# Design review: a minibinder for a MerR family regulator

An arginine projects from a helix of the target, with other arginines to one side and a patch of valine, proline, leucine and alanine to the other. It marks the site addressed here on a MerR HTH family regulatory protein from Actinomycetes. The binder is an 88-residue minibinder.

Target sequence: MSTDEEPVRDEPTHEDDRGVYGISLAAELAGLAVPTLRLYEAHGLLRPDRTPGGTRRYSANDVARLRGIGQLVGDGVNLAGVARVLELERQNSALRRHCEEHHVDRGTGL

Starting design: DLARARRLIRRLRRNPDGEGAVEDLEELFELQYPILDREDREYFRRFIRRYASGGGSARAARYFRENFDDFAAYLEILLDEEEAEAAQ

The two are predicted to dock like this:
Amino acid sequence: MSTDEEPVRDEPTHEDDRGVYGISLAAELAGLAVPTLRLYEAHGLLRPDRTPGGTRRYSANDVARLRGIGQLVGDGVNLAGVARVLELERQNSALRRHCEEHHVDRGTGL
Amino acid sequence: DLARARRLIRRLRRNPDGEGAVEDLEELFELQYPILDREDREYFRRFIRRYASGGGSARAARYFRENFDDFAAYLEILLDEEEAEAAQ
């Protein structure tokens, strides 16, 4: 069975496993200037992977996060507020997943 | 010198494409070099080169001005972090 293995010709790849982006491409994909991306990172809104040489590598998920940050900033939220919104969105997603598992109706009047 | 770097940033913010801006950018780069990582050093050098090569177009000058504000804010965060570490 394994001896009849076909060569790699079109194996599926995970969405974010190949094409890890350098900073210029990540900024372009997120619609940001490079210094804007670095500013968001410096505020702790993003923590990309690094090569052993210290070069930043951004995933597709990182680009999506950058776009979300840009939308909040465009709505007039300062970066400290963005950090809090992102945390609340994370907590909300976790709570919604929990509620779906248990069919809990919390109501809108919390 | 943190104070000198902050004064250069303030001057550049007031007139980012004025006379002496390249000289100010180069001095700022030298002052910040030890705290910049490799990628930030590369970006900063490209920034200076692009400005100094005199692209000259209104579009190039606008790009410099629009991108310098965020870059300056980033540099100030690095200076703030350096200050906080020195205080520990």

All structures and effects on binding are a prediction model's estimates, presumably reasonable but never measured.

The central arginine is the target's Arg38. At the start, binder Asp40 forms a salt bridge with it, binder Asp37 pairs with target Arg38, Arg50 and Arg56, and binder Glu39 engages target Thr55 and Arg56. Binder Tyr43 and the binder's fourth helix lie along the target helix from Val34 to His43. Every swap is made in the binder and judged against the reference, meaning the best design so far.

## 1. Asp70Glu and Phe71Gln

Together, Asp70Glu and Phe71Gln make the modelled interaction much weaker. In the reference, binder Asp70 hydrogen-bonds to target Thr36 and touches Pro35 and Leu39, while binder Phe71 rests on the same proline. The variant has no reliable placement, so the fault could lie with the longer acid, the loss of a nonpolar ring, or both.

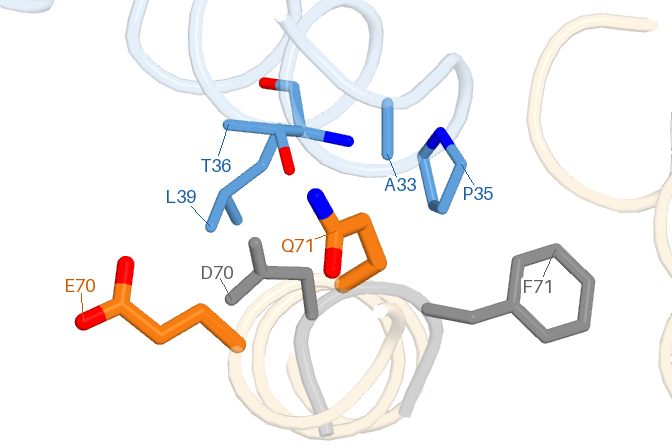
Asp70Glu and Phe71Gln are overlaid on the reference pose, with old side chains gray, new ones orange, and target Ala33, Pro35, Thr36 and Leu39 blue. Dashes in these pictures mark polar contacts in a single prediction; only those that persist from model to model count as bonds in the text.

## 2. Asp40Glu

Asp40Glu comes out far behind in the prediction. The aspartate, in the binder's third helix, pairs with target Arg38, and with glutamate the model cannot settle on a complex. Since the charge is unchanged, the extra methylene probably spoils the geometry.

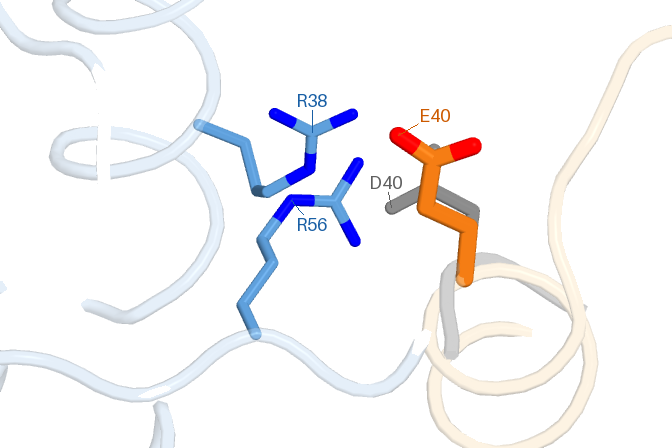
Asp40Glu is laid onto the reference pose beside target Arg38 and Arg56.

## 3. Ile77Trp

Ile77Trp is predicted to be tolerated, with no real gain, so the reference keeps isoleucine. Both side chains lie against target Ala42 and His43. This end of the interface seems to have room for a large ring without rewarding it.

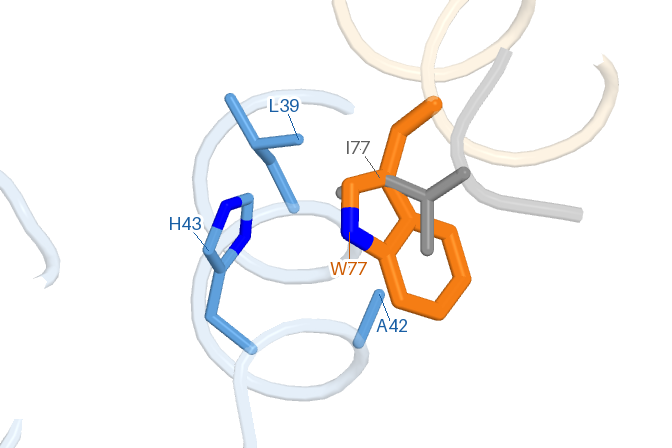
Ile77Trp is shown with target Leu39, Ala42 and His43.

## 4. Asp40Gln

Asp40Gln gives a much poorer predicted binder, with no dependable pose. Glutamine is neutral and cannot reproduce the salt bridge to target Arg38. It also shares glutamate's extra length, so charge and size may both contribute.

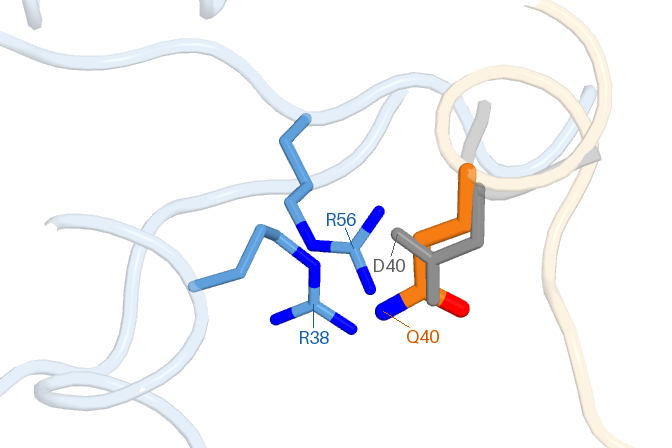
Asp40Gln is superimposed on the reference pose near target Arg38 and Arg56.

## 5. Asn67Glu

With Asn67Glu the modelled interaction gets stronger, and the variant becomes the reference. Asparagine, in the binder's fourth helix, only grazes target Pro35, whereas glutamate settles against it. The longer side chain plausibly covers the proline better, and its charge may suit an arginine-rich site, although it forms no salt bridge with the target.

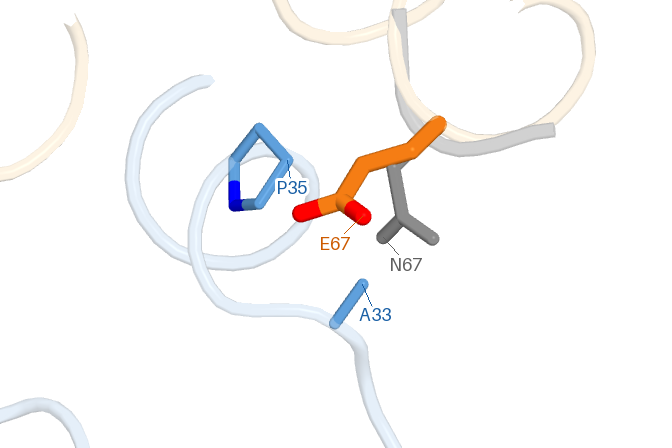
Asn67Glu appears beside target Ala33 and Pro35.

## 6. Asp37Tyr and Asp40Glu

Combining Asp37Tyr with Asp40Glu is predicted to be severely damaging. In the current reference, Asp37 in the binder's loop pairs with target Arg56, and binder Asp40 with target Arg38. The variant cannot be placed with confidence. Asp40Glu has already done similar harm alone, so little can be learned about the tyrosine.

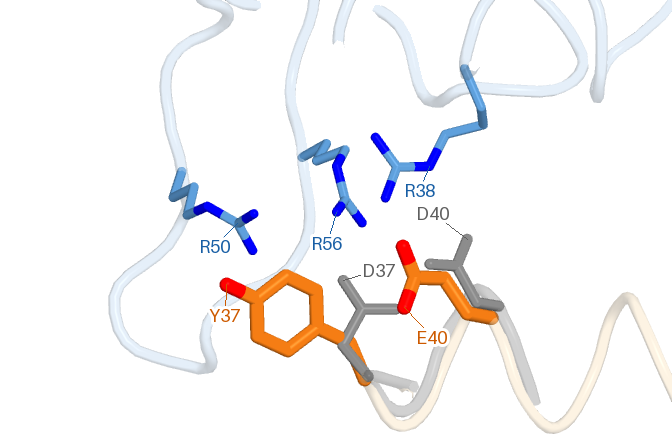
Asp37Tyr and Asp40Glu are overlaid on the reference pose with target Arg38, Arg50 and Arg56.

## 7. Asp37Asn and Tyr43Phe

The variant carrying Asp37Asn and Tyr43Phe falls far behind in the prediction. One swap removes the charge that pairs with target Arg56, and the other takes the hydroxyl from a ring lying on target Val34 and Pro35. No trustworthy pose results. The lost charge is the likelier cause, but this trial cannot separate the two.

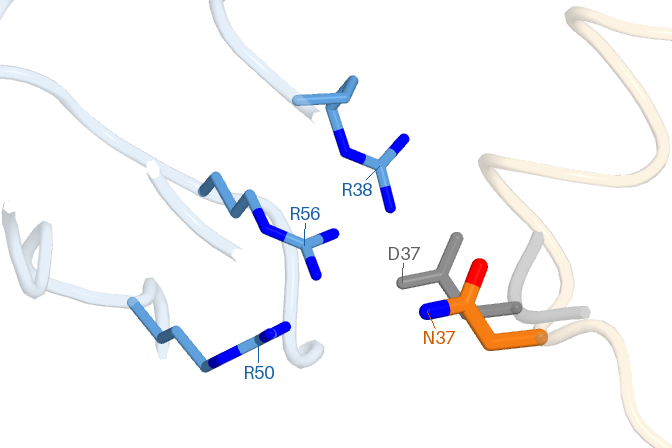
Asp37Asn is shown among target Arg38, Arg50 and Arg56.

## 8. Asp40Glu

Asp40Glu, now tried alone in the binder carrying Glu67, again makes the modelled interaction far weaker. A complex with a salt bridge to target Arg38 gives way to an uncertain placement. The improvement at binder position 67 evidently does not compensate for the longer acid.

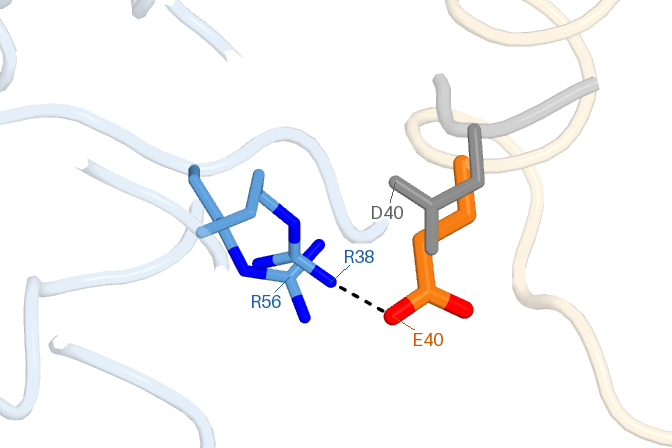
Asp40Glu is drawn with target Arg38 and Arg56.

## 9. Tyr43Asp

Tyr43Asp is a far poorer predicted binder. The tyrosine, in the binder's third helix, covers target Val34 and Pro35. Aspartate keeps the valine contact, loses the proline and forms a salt bridge with target Arg38. Binder Glu39 also pairs with that arginine, while binder Tyr74 loses its hydrogen bond to it. The new ion pairs apparently cannot replace a ring over nonpolar surface.

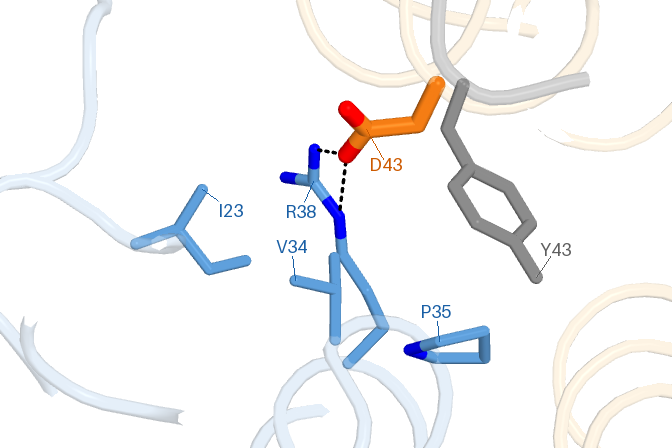
Tyr43Asp is shown with target Ile23, Val34, Pro35 and Arg38.

## 10. Asp37Gly and Glu67Val

Asp37Gly with Glu67Val greatly weakens the modelled interaction and leaves the pose unresolved. Glycine gives up the salt bridge to target Arg56 and may loosen the binder's loop. Valine is shorter and less suited to a helix than the glutamate resting on target Pro35. Either swap could be responsible.

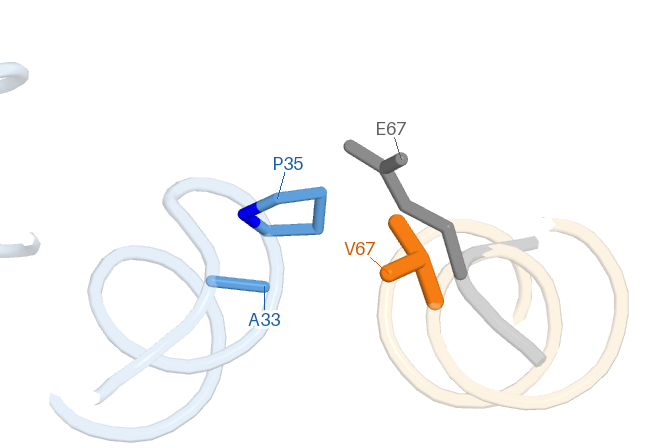
Glu67Val appears next to target Ala33 and Pro35.

## 11. Phe71Met

Phe71Met comes out about level in the prediction and is not carried forward. Methionine touches target Pro35 as phenylalanine does, which suggests that a nonpolar side chain can serve here without being aromatic.

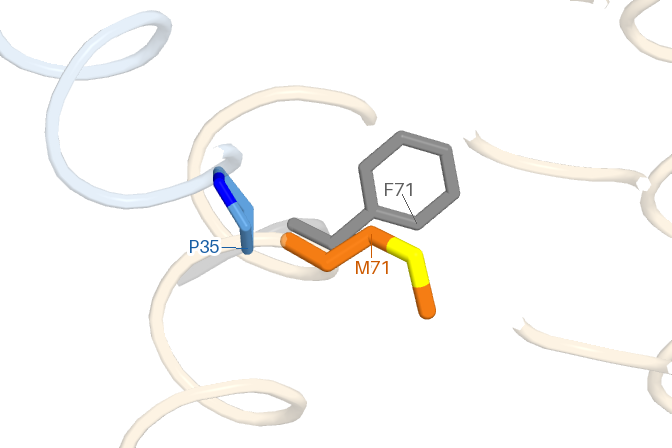
Phe71Met is drawn beside target Pro35.

## 12. Asp37Asn

On its own, Asp37Asn is predicted to be highly damaging. Asparagine is nearly the same size as aspartate but cannot form the salt bridge with target Arg56, and the model finds no convincing complex. This points to a need for negative charge, and it is enough to account for trial 7.

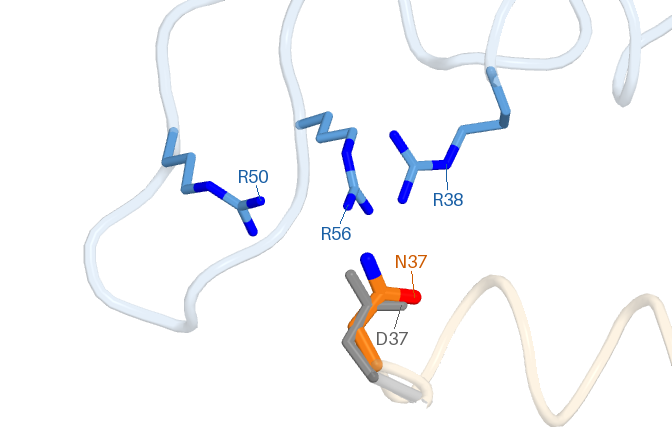
Asp37Asn is laid onto the reference pose near target Arg38, Arg50 and Arg56.

## 13. Tyr43Phe and Phe71Leu

Tyr43Phe and Phe71Leu together come out ahead in the prediction, and both enter the reference. Binder Phe43 keeps the contacts with target Val34 and Pro35 and adds one with Arg38, while binder Leu71 takes over the contact with the proline. A less polar ring may fit the patch better, or leucine may sit more comfortably. Neither swap is tested alone, so the gain belongs to the pair.

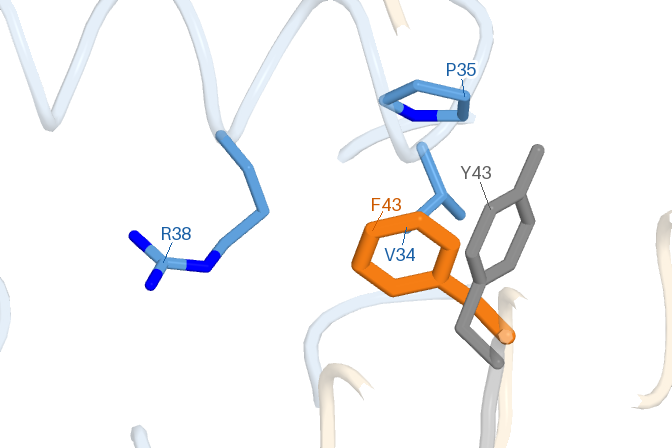
Tyr43Phe is shown with target Val34, Pro35 and Arg38.

## 14. Asp40Trp and Tyr74Lys

Asp40Trp plus Tyr74Lys yields a much poorer predicted binder with no credible placement. In the reference, binder Asp40 pairs with target Arg38, and binder Tyr74 hydrogen-bonds to that arginine while lying across it and target Leu39 and Ala42. A bulky ring in place of the acid and a positive charge near the arginine are both plausible causes.

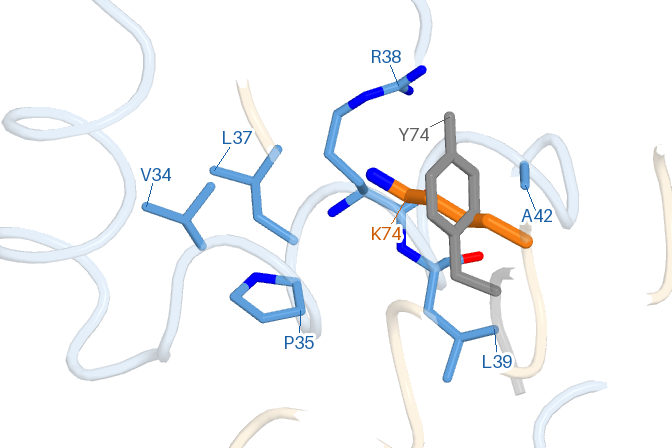
Tyr74Lys is overlaid on the reference pose among target residues including Pro35, Arg38, Leu39 and Ala42.

## 15. Asp37Glu

Asp37Glu leaves the modelled interaction about as strong as before, and aspartate stays in the reference. Glutamate preserves the salt bridge to target Arg56 and also reaches target Arg38 and Arg50. The contacts do not explain why this brings no gain, but charge seems to matter more than length in this loop.

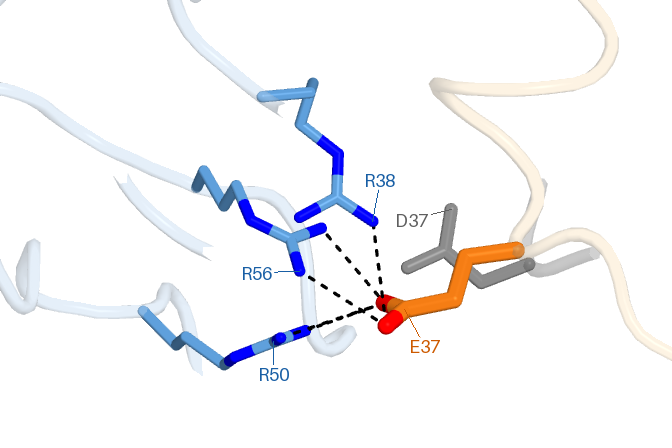
Asp37Glu appears with target Arg38, Arg50 and Arg56.

## 16. Tyr74Phe

Tyr74Phe is predicted to be advantageous and joins the reference. The ring still covers target Arg38, Leu39 and Ala42, although the hydrogen bond to the arginine is gone. That bond may not repay the cost of taking the hydroxyl out of water, leaving the ring as the useful part.

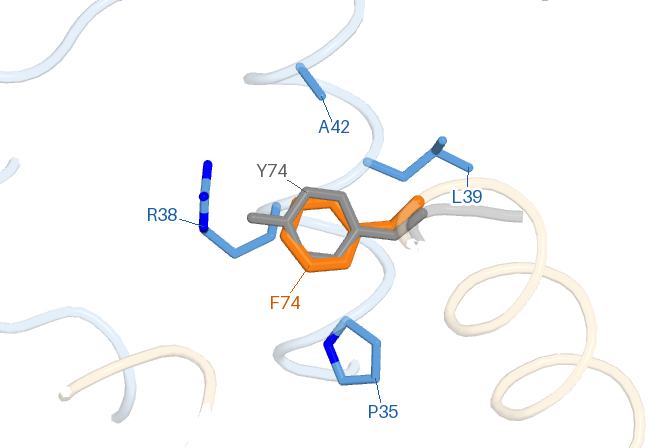
Tyr74Phe is drawn with target Pro35, Arg38, Leu39 and Ala42.

## 17. Phe43Asp

With Phe43Asp the modelled interaction gets much weaker. Phenylalanine spans target Val34, Pro35 and Arg38, whereas aspartate touches only the valine. Binder Asp70 picks up a contact with the proline, but the design does not recover. As in trial 9, a small charged group seems a poor cover for this patch.

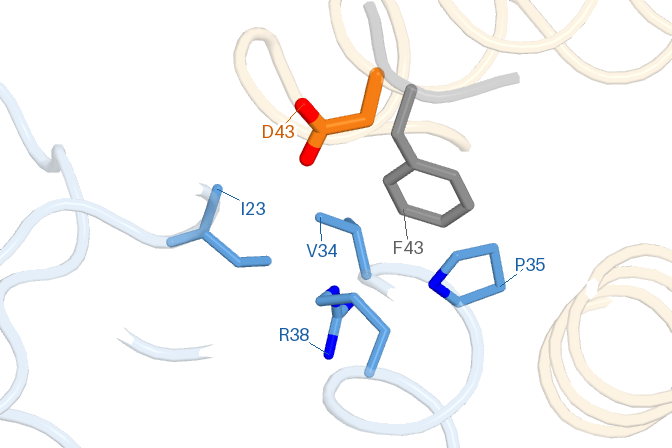
Phe43Asp is shown beside target Ile23, Val34, Pro35 and Arg38.

## 18. Asp40Glu and Leu78Glu

Asp40Glu paired with Leu78Glu lands far behind in the prediction, and its pose is uncertain. Binder Leu78 has no consistent contact with the target, while binder Asp40 holds target Arg38. The earlier results for Asp40Glu suffice to explain the loss, so the effect of Leu78Glu remains unknown.

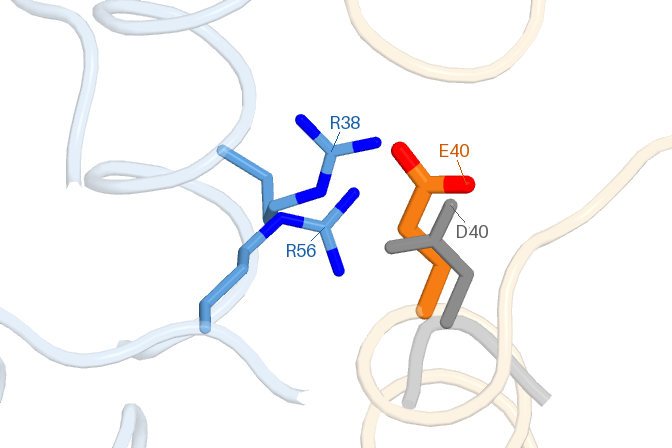
Asp40Glu is superimposed on the reference pose with target Arg38 and Arg56.

## The final design

The best design is the reference from trial 16. It carries Tyr43Phe, Asn67Glu, Phe71Leu and Tyr74Phe, has a confidently modelled interface, and is a far better predicted binder than the start.

Final sequence: DLARARRLIRRLRRNPDGEGAVEDLEELFELQYPILDREDREFFRRFIRRYASGGGSARAARYFREEFDDLAAFLEILLDEEEAEAAQ

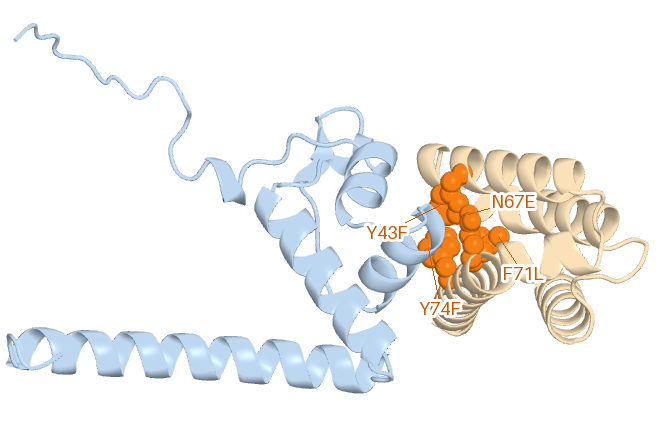
The whole final complex is shown with the target pale blue, the binder pale orange, and side chains that differ from the start as orange spheres.

## What this target wants from a binder

The predictions favor acids facing the target's arginines. Binder position 40, opposite target Arg38, appears to need aspartate specifically, since even glutamate is severely damaging in the model. Binder position 37, opposite target Arg56, accepts either acid, but every variant that removes its charge falls far behind.

Along the target helix, the predictions favor nonpolar cover: phenylalanine at binder position 43 over target Val34, Pro35 and Arg38, and phenylalanine at binder position 74 over target Arg38, Leu39 and Ala42. Around target Pro35, glutamate does better than asparagine at binder position 67, and leucine, phenylalanine or methionine can serve at 71. Binder position 77 accepts isoleucine or tryptophan. Binder Glu39, Asp70 and Ala73 also contact the target, but no trial isolates their contributions.

The predictions argue against lengthening binder Asp40, neutralizing binder Asp37, or trading the ring at binder position 43 for aspartate. They also give no reason to pursue polar contacts for their own sake, since added salt bridges bring no gain here and one improvement comes with the loss of a hydrogen bond.